# Redesigning a minibinder for a DUF1844 domain-containing protein

The target is a DUF1844 domain-containing protein from the Bacteroidota/Chlorobiota group.

Target sequence: MEKVNELFKSLVYSFHFQTMMNLGKIKNPVSDKIEKDLNAAEMSIDILEMLKTKTAGNLDESEVRFLDAVLTEVRMNYASEKSKPEEITDSGKEEEKNT

Starting binder: PSKEEMIKLVEKMIELIDGSKNLFLKTNIRPFFVRSLERLKNTDDPEEMRKTIEKAARMGAIVVKYLAMEN

Structure prediction before any mutation:
């Protein structure tokens, strides 16, 4: 049980880290760049949601609380990033806004 | 901070990870700090050292967050 719990938590951390990179909250440590990809972030969140559904009734209380905390955070950050205007570099229209 | 202070800070992060039971940190994050340590030991360029420690500090905040989540 302890080994299984540690593996489960490690998997959840992996998706949290990956989601936060795709939301632009963590730089990719290999490329050293912010690499936002909201579609990939959504996929990672969907996987975490699937894990919650598939493990229902089989997690101890600390695992449930941990997974729920992760989901709450990534959902909130995704909604925040999704509601932002599309980020476009200003190369070519610095003046639509009257400077 | 001095080169020695930067090296000590990165070494402390590795020690923190090694003293934990967090499998994700040990397998996925520790290698980043090992690379940071090697870069600091093998460069004389102050700008490269500064960039390296800044990246390590940002990753260190994530380590602290994940270790706090274990409690």
């Amino acid at each position: 049980m302890e080994k299984v719990n540690e593996l489960f938590k490690s998997l959840v951390y992996s998706f949290h880290f990956q989601t936060m990179m795709n939301l632009g909250k963590i730089k990719n440590p290999v490329s050293d760049k912010i690499e936002k990809d909201l579609n990939a972030a959504e996929m990672s969140i969907d996987i975490l949601e699937m894990l919650k559904t598939k493990t229902a009734g089989n997690l101890d209380e600390s695992e449930v609380r941990f997974l729920d905390a992760v989901l709450t955070e990534v959902r909130m950050n995704y909604a925040s990033e999704k509601s932002k205007p599309e980020e476009i570099t200003d190369s070519g229209k610095e003046e639509e806004k009257n400077t | 901070p001095s080169k020695e202070e930067m090296i000590k800070l990165v070494e402390k992060m590795i020690e923190l990870i090694d003293g934990s039971k967090n499998l994700f940190l040990k397998t996925n994050i520790r290698p980043f700090f090992v690379r940071s340590l090697e870069r600091l030991k093998n460069t004389d360029d102050p700008e490269e050292m500064r960039k390296t420690i800044e990246k390590a500090a940002r990753m260190g905040a994530i380590v602290v967050k994940y270790l706090a989540m274990e409690n």

Every structure and binding outcome here is a computed prediction, and nothing has been measured.

## Round 1: Phe32→Leu and Glu70→Trp

The binder's Phe32, in helix 2, rests on target Pro29, while its Glu70, in helix 3, grazes target Tyr13. Replacing them with leucine and tryptophan is predicted to weaken binding, so the starting sequence remains the working design.

The variant has no reliable placement on the target. Losing a ring against proline could matter, as could the bulk of tryptophan, but the effects cannot be separated.

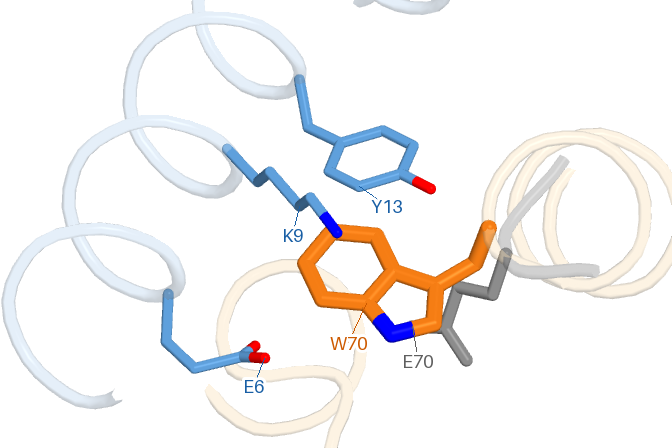
Glu70→Trp is overlaid on the earlier pose near target Glu6, Lys9 and Tyr13, with the old side chain gray, the new one orange and target residues blue. Throughout, dashed lines are the polar contacts of just the one model drawn; the text counts only contacts that most of the models share.

## Round 2: Phe24→Ile and Lys55→Leu

Binder Phe24, in helix 2, lies against Ser10, Tyr13, Ser14 and Phe17 of a target helix. Binder Lys55, in helix 3, touches target Asp32. With isoleucine and leucine in their places, predicted binding weakens sharply, and the pair is dropped.

No dependable complex emerges. A shorter, branched isoleucine may fail to cover the surface that phenylalanine spans, though the lost lysine could also contribute.

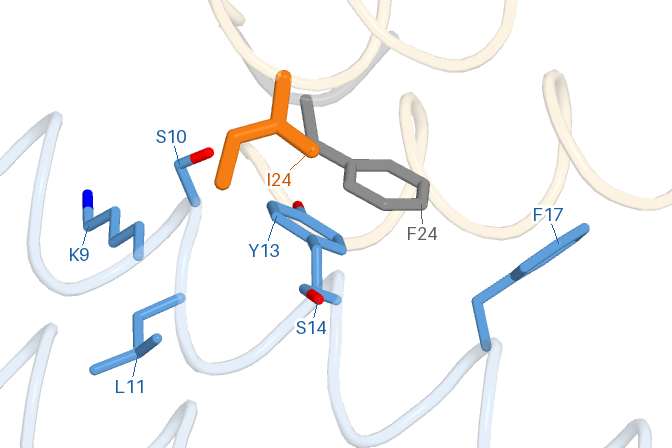
Phe24→Ile is overlaid on the earlier pose beside target Ser10, Tyr13, Ser14 and Phe17.

## Round 3: Lys55→Asn and Lys65→Arg

Two lysines in binder helix 3 change: Lys55, beside target Asp32, becomes asparagine, and Lys65, which forms a salt bridge with target Glu73, becomes arginine. The combination is predicted to weaken binding and is set aside.

How this variant docks is uncertain. Arginine retains the positive charge, but its reach and shape differ, and either replacement could be responsible.

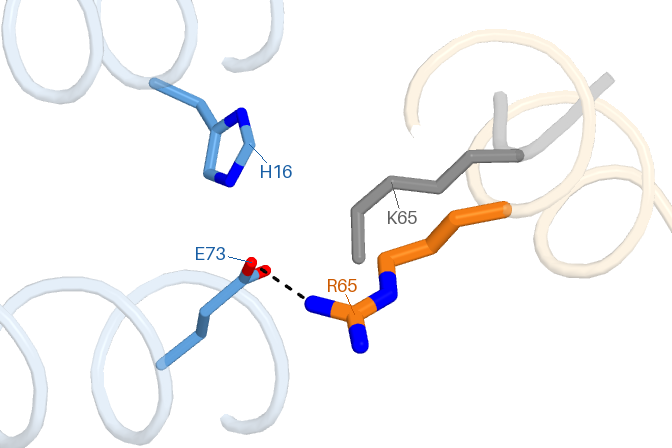
Lys65→Arg is shown with target His16 and Glu73.

## Round 4: Arg58→His and Glu70→Asp

Binder Arg58, in helix 3, lies against target Lys27, bringing positive charges together. It becomes histidine, while binder Glu70, at the fringe of target Tyr13, shortens to aspartate. The pair is predicted to strengthen binding, and both replacements enter the working design.

Binder Asp70 now sits against target Tyr13 and hydrogen-bonds to it, and binder Met69 also reaches that ring. The new His58 has no consistent partner. Less repulsion from a mostly neutral histidine and a better-placed carboxylate are both plausible reasons.

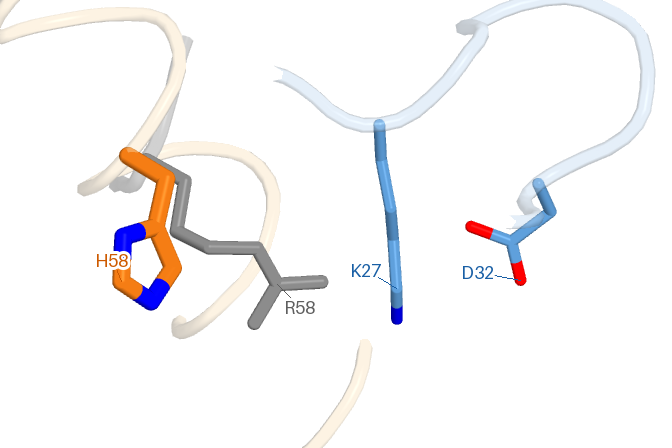
Arg58→His appears beside target Lys27 and Asp32.

## Round 5: Arg35→Gln and Tyr66→Leu

Binder Arg35, in helix 2, only brushes target Pro29. Binder Tyr66, in helix 3, lies against target Tyr13 and His16, with a backbone hydrogen bond to the former and a hydrogen bond to the latter. Glutamine and leucine in their places leave predicted binding about the same, and the working design stays.

Neither new residue holds a steady contact, and the binder docks differently. The contacts do not explain the tie, which says little about the value of Tyr66 in the original arrangement.

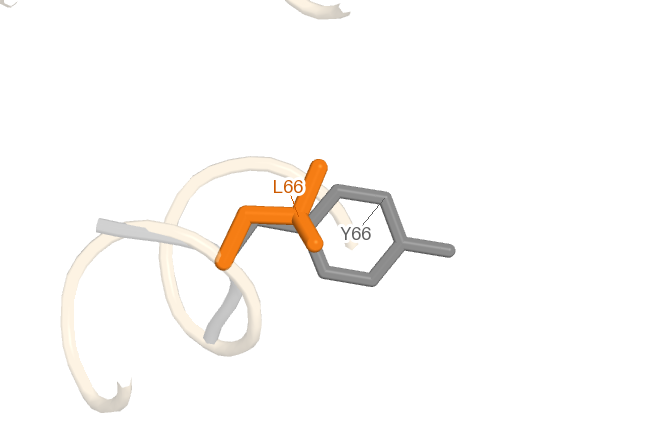
Tyr66→Leu is shown with the old binder overlaid on the new pose and no target residue near enough to draw.

## Round 6: Phe32→Tyr

This replacement adds a hydroxyl to binder Phe32, the ring resting on target Pro29. Predicted binding is essentially unchanged, and phenylalanine stays.

Tyrosine meets the same proline, suggesting that the ring supplies the contact and the hydroxyl adds little.

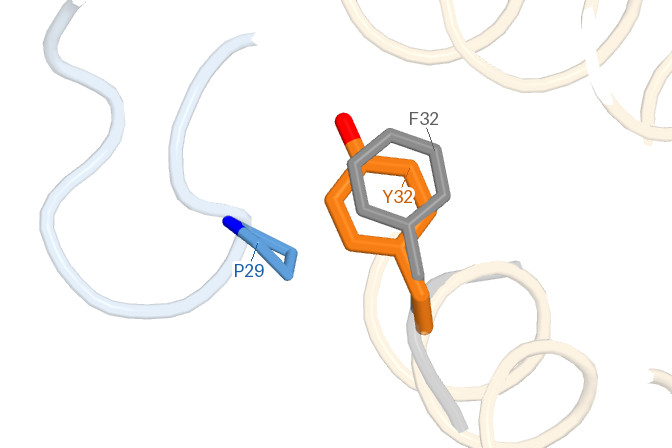
Phe32→Tyr is drawn with target Pro29.

## Round 7: Leu23→Phe and Lys55→Arg

In the working design, Leu23 of helix 2 touches target Ser10, and Lys55 forms a salt bridge with target Asp32. Enlarging them to phenylalanine and arginine is predicted to weaken binding greatly, so neither is kept.

Binder Arg55 preserves the bridge, but Phe23 hardly reaches target Ser10. This hints that a rigid ring fits poorly at position 23, although the arginine cannot be cleared.

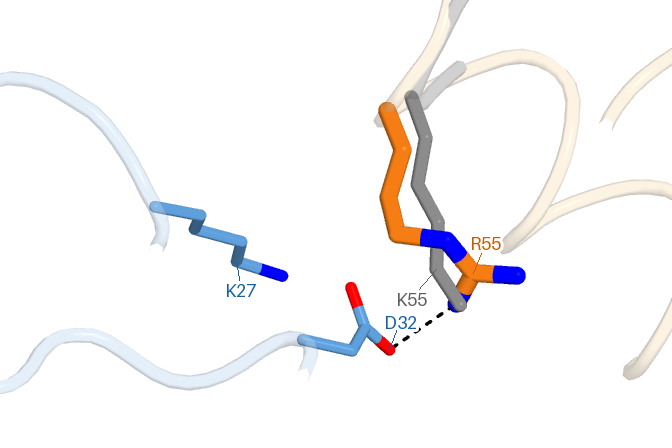
Lys55→Arg is shown near target Lys27 and Asp32.

## Round 8: Arg35→Val and Asp70→Leu

Valine replaces binder Arg35, which skims target Pro29, and leucine replaces binder Asp70, which hydrogen-bonds to target Tyr13. Predicted binding becomes much weaker, and the variant is discarded.

Its position on the target is unresolved. Leucine's side chain cannot accept a hydrogen bond, a likely cost, and valine's low preference for helices may add another.

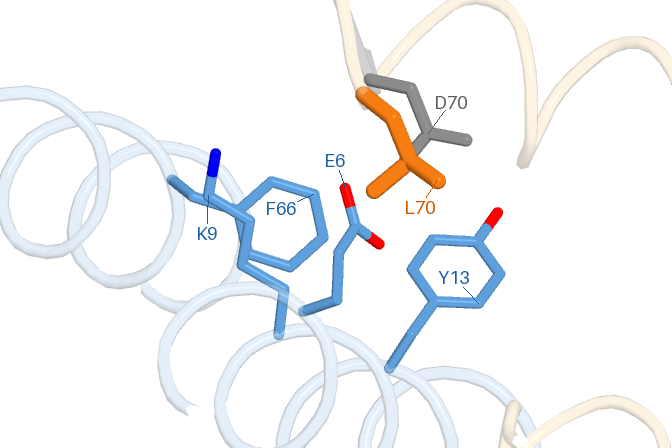
Asp70→Leu appears with target Glu6, Lys9, Tyr13 and Phe66.

## Round 9: Leu23→Phe and Asp70→Val

Binder Leu23, against target Ser10, again becomes phenylalanine, now with valine replacing Asp70, the partner of target Tyr13. Together they are predicted to weaken binding severely, leaving the working design as it is.

There is no trustworthy pose to inspect. The pair combines two earlier suspects, a ring at 23 and a nonpolar residue at 70, without isolating either.

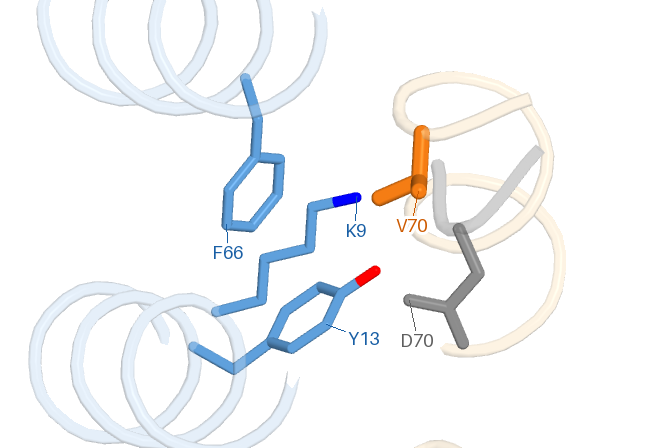
Asp70→Val is drawn beside target Lys9, Tyr13 and Phe66.

## Round 10: Lys55→Asp and Lys65→Tyr

Binder Lys55 and Lys65 form salt bridges with target Asp32 and Glu73, respectively. Aspartate reverses the first charge, and tyrosine removes the second. A large weakening of binding is predicted, and the pair is rejected.

The variant finds no convincing docking position. Neither new side chain can form a salt bridge with an acid, which may explain the loss.

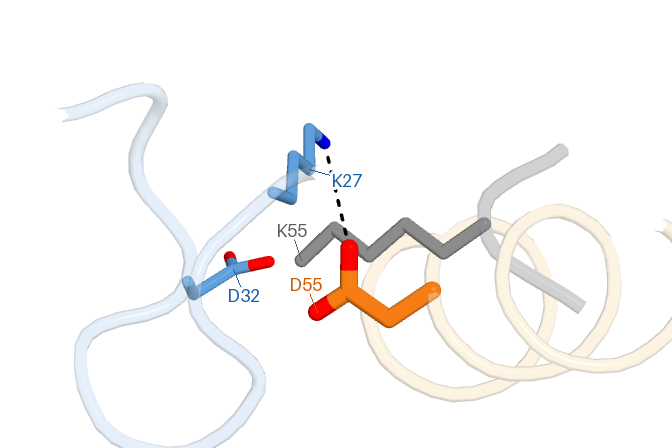
Lys55→Asp is shown with target Lys27 and Asp32.

## Round 11: Ile29→Leu and Lys55→Asp

Binder Ile29, in helix 2, contacts target Phe17 and becomes leucine. Binder Lys55, paired with target Asp32, again becomes aspartate. This combination is predicted to strengthen binding greatly, and both replacements are carried forward.

Binder Leu29 stays on target Phe17. Binder Asp55 forms a salt bridge with target Lys27, despite the nearby negative charge of target Asp32. Elsewhere, binder Arg35 gains a hydrogen bond to the backbone of target Pro29, and binder Met59 reaches target Ile26.

The binder seems to fit the target loop better, though neither replacement earns sole credit. Aspartate at 55 can evidently be accommodated, which turns suspicion in round 10 toward Lys65→Tyr.

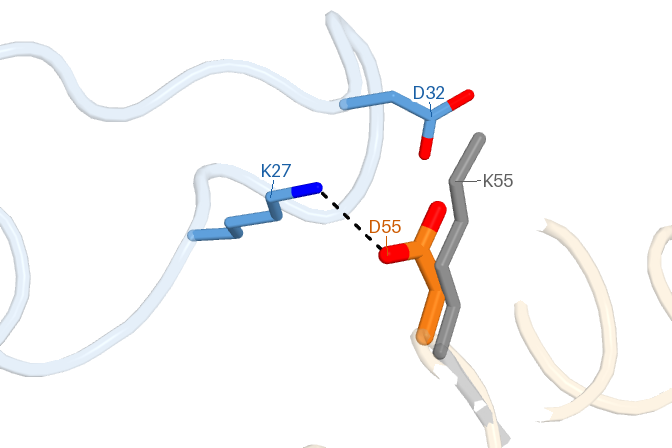
Lys55→Asp appears alongside target Lys27 and Asp32.

## Round 12: Phe24→His and Asp70→Asn

Histidine replaces binder Phe24, which spans target Ser10, Tyr13, Ser14 and Phe17. Asparagine replaces binder Asp70, hydrogen-bonded to target Tyr13. Binding is predicted to weaken substantially, and both are dropped.

The binder shifts to another pose, where neither new residue keeps a steady contact. A smaller, more polar ring may suit the aromatic patch poorly, and a neutral amide may hold the tyrosine less well than a carboxylate.

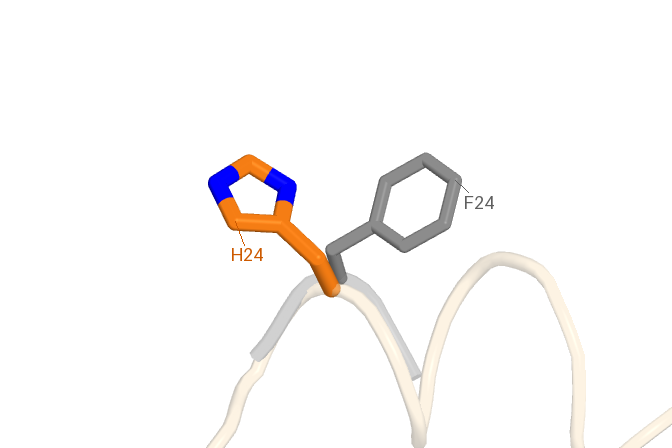
Phe24→His is shown with the old binder overlaid on the new pose, with no target residue within drawing range.

## Round 13: Phe32→Tyr

Binder Phe32, still on target Pro29, becomes tyrosine in the updated working design. This time the replacement is predicted to weaken binding, so phenylalanine remains.

The proline contact survives, and the contacts offer no explanation. Comparison with round 6 suggests that a replacement's effect depends on the surrounding sequence.

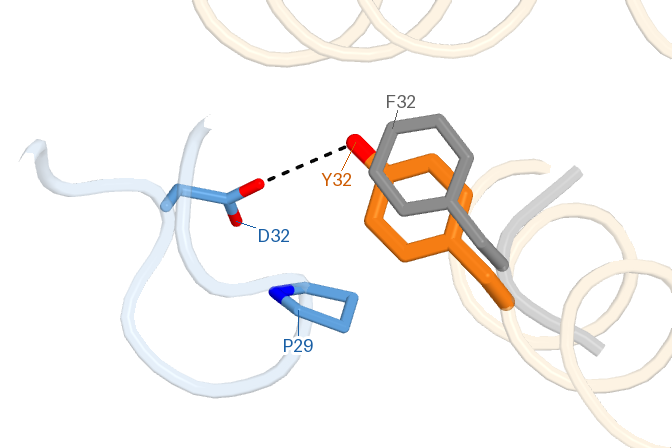
Phe32→Tyr is drawn near target Pro29 and Asp32.

## Round 14: Asp70→Ile

Binder Asp70, which touches and hydrogen-bonds to target Tyr13, changes alone to isoleucine. Predicted binding weakens steeply, and aspartate is retained.

Isoleucine merely grazes target Lys9 and Tyr13. Binder Leu23 also loses target Ser10, and binder His58 loses a hydrogen bond it now makes in the working design to the backbone of target Lys27. This isolates position 70 and suggests that its polar contact helps seat the wider interface.

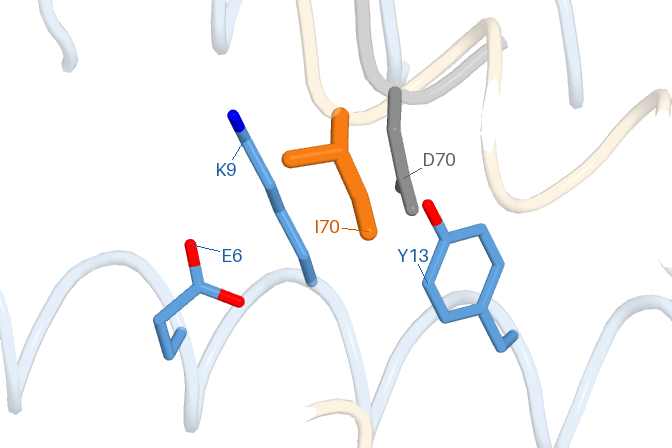
Asp70→Ile appears with target Glu6, Lys9 and Tyr13.

## Round 15: Leu23→Met and Phe32→Trp

Binder Leu23, on target Ser10, becomes the longer methionine, and binder Phe32, on target Pro29, becomes the broader tryptophan. The pair is predicted to weaken binding and is not adopted.

Methionine moves to target Glu6 and Leu7, while tryptophan keeps the proline. Binder Phe24 gains a backbone hydrogen bond with target Ser10, but binder Arg35 loses its bond to the backbone of target Pro29. The exchange may cost more at the loop than it returns at the helix.

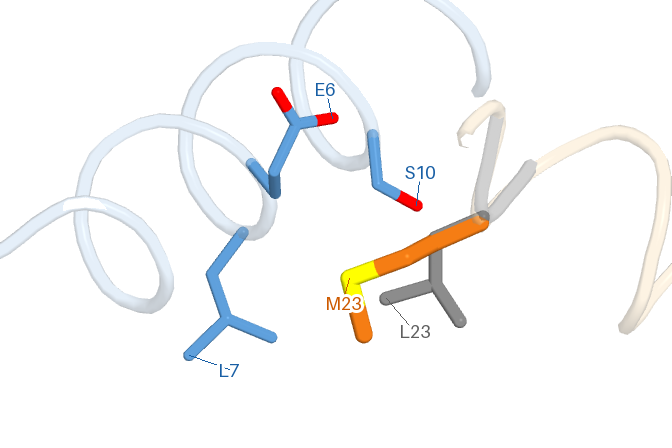
Leu23→Met is shown beside target Glu6, Leu7 and Ser10.

## Round 16: His58→Val and Met59→Leu

Binder His58 touches target Lys27 and hydrogen-bonds to its backbone. Its neighbor Met59 contacts target Phe17, Ile26 and Pro29. Valine and leucine here are predicted to weaken binding by a wide margin, and neither stays.

Valine has no lasting contact, leucine retains only target Phe17, and binder Tyr66 loses its own contact with that ring. Valine lacks a hydrogen-bonding side chain, and leucine probably lacks methionine's flexible reach, so both may loosen the hold on the loop.

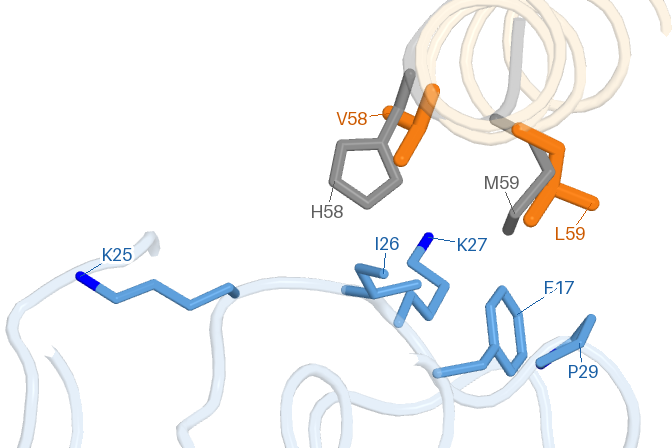
Met59→Leu and His58→Val are drawn with target Phe17, Lys25, Ile26, Lys27 and Pro29.

## Round 17: Ser36→Lys

Binder Ser36, in helix 2, has no regular contact with the target. Lysine in its place is predicted to strengthen binding and joins the working design.

It forms a salt bridge with target Asp32. Binder Asp55 now touches that residue too, and binder Leu23 regains target Leu7. The long, positive side chain likely restores the partner that target Asp32 lost in round 11 and offsets the repulsion between the acids.

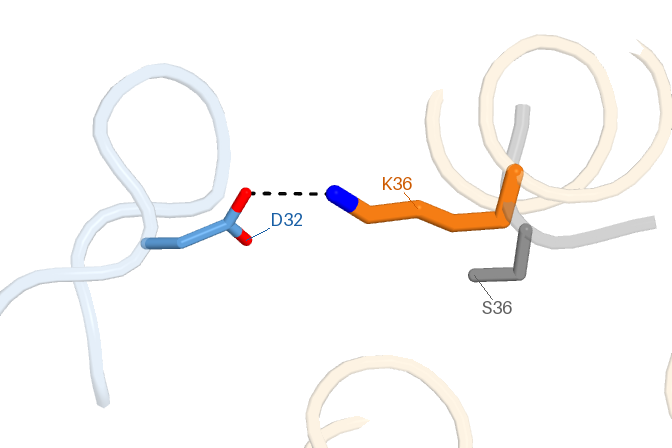
Ser36→Lys is shown with target Asp32.

## Round 18: Leu23→Tyr

Binder Leu23, lying against target Leu7 and Ser10, becomes tyrosine. The prediction is for far weaker binding, so leucine stays.

Tyrosine touches the same residues, leaving the loss unexplained by contacts. Still, this lone replacement supports the suspicion from rounds 7 and 9 that aromatic rings fit poorly here.

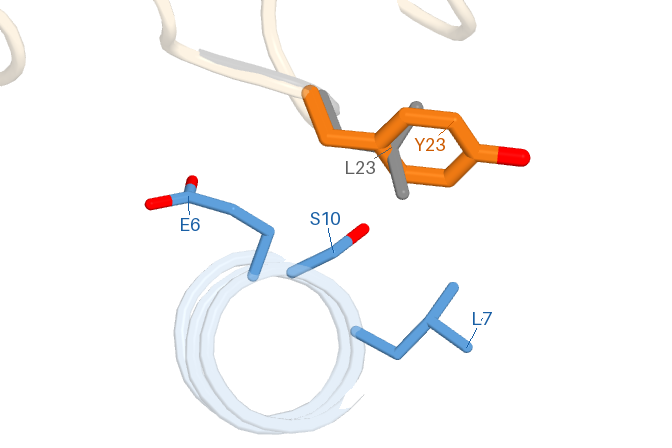
Leu23→Tyr appears near target Glu6, Leu7 and Ser10.

## Round 19: Ile62→Ser and Asp70→Trp

Serine replaces binder Ile62, which sits in helix 3 against target Phe17 and Ile26. Tryptophan replaces binder Asp70 at target Tyr13. The pair is predicted to weaken binding heavily and is discarded.

No reliable arrangement results. Serine probably leaves a hydrophobic patch uncovered, while tryptophan removes the carboxylate that holds the tyrosine.

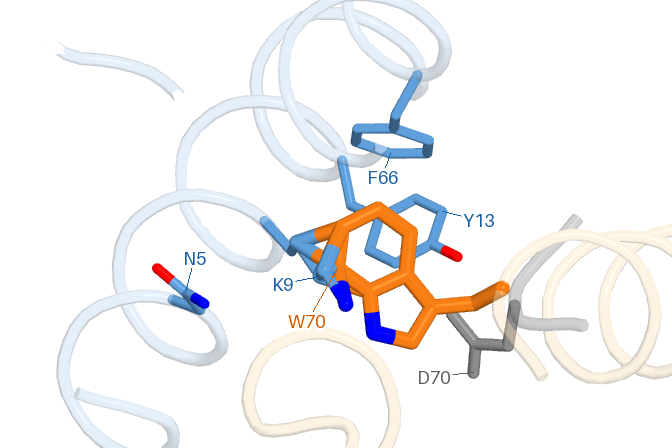
Asp70→Trp is drawn with target Asn5, Lys9, Tyr13 and Phe66.

## The final design

The best design comes from round 17 and carries Ile29→Leu, Ser36→Lys, Lys55→Asp, Arg58→His and Glu70→Asp. It is predicted to bind much more strongly than the start, with a confidently modelled interface.

Final binder: PSKEEMIKLVEKMIELIDGSKNLFLKTNLRPFFVRKLERLKNTDDPEEMRKTIEDAAHMGAIVVKYLAMDN

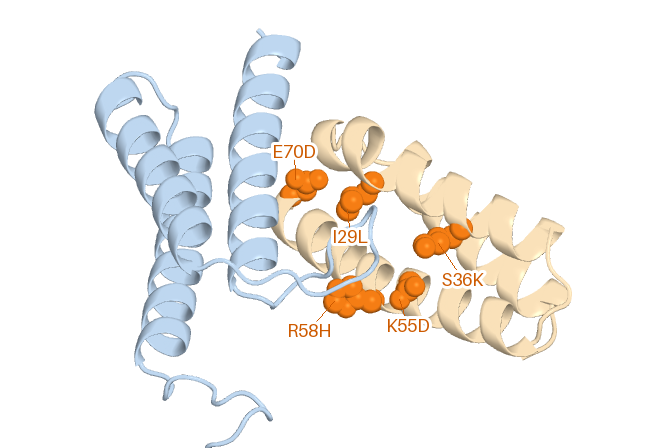
The final complex shows the target in pale blue and the binder in pale orange, with side chains that differ from the start as orange spheres.

## What this target wants from a binder

The predictions favor hydrophobic cover around target Phe17, supplied by binder Phe24, Leu29, Met59 and Ile62. Variants with shorter or more polar residues at 24, 59 or 62 fare poorly, though each carries a second replacement. Nearby, the preferred binder residues are leucine at 23, where aromatic rings are best avoided, and phenylalanine at 32, against target Pro29.

Target Tyr13 is surrounded by binder Asn22, Phe24, Tyr66, Met69 and Asp70. The clearest predicted preference here is for a short, hydrogen-bonding acid at 70, with hydrophobic replacements disfavored.

At the target loop, the predictions favor complementary charges: binder Asp55 for target Lys27, and binder Lys36 for target Asp32. Binder His58 and Arg35 add hydrogen bonds to the loop's backbone, and farther away binder Lys65 pairs with target Glu73. The favored design keeps these polar partners and avoids pressing a positive side chain against target Lys27.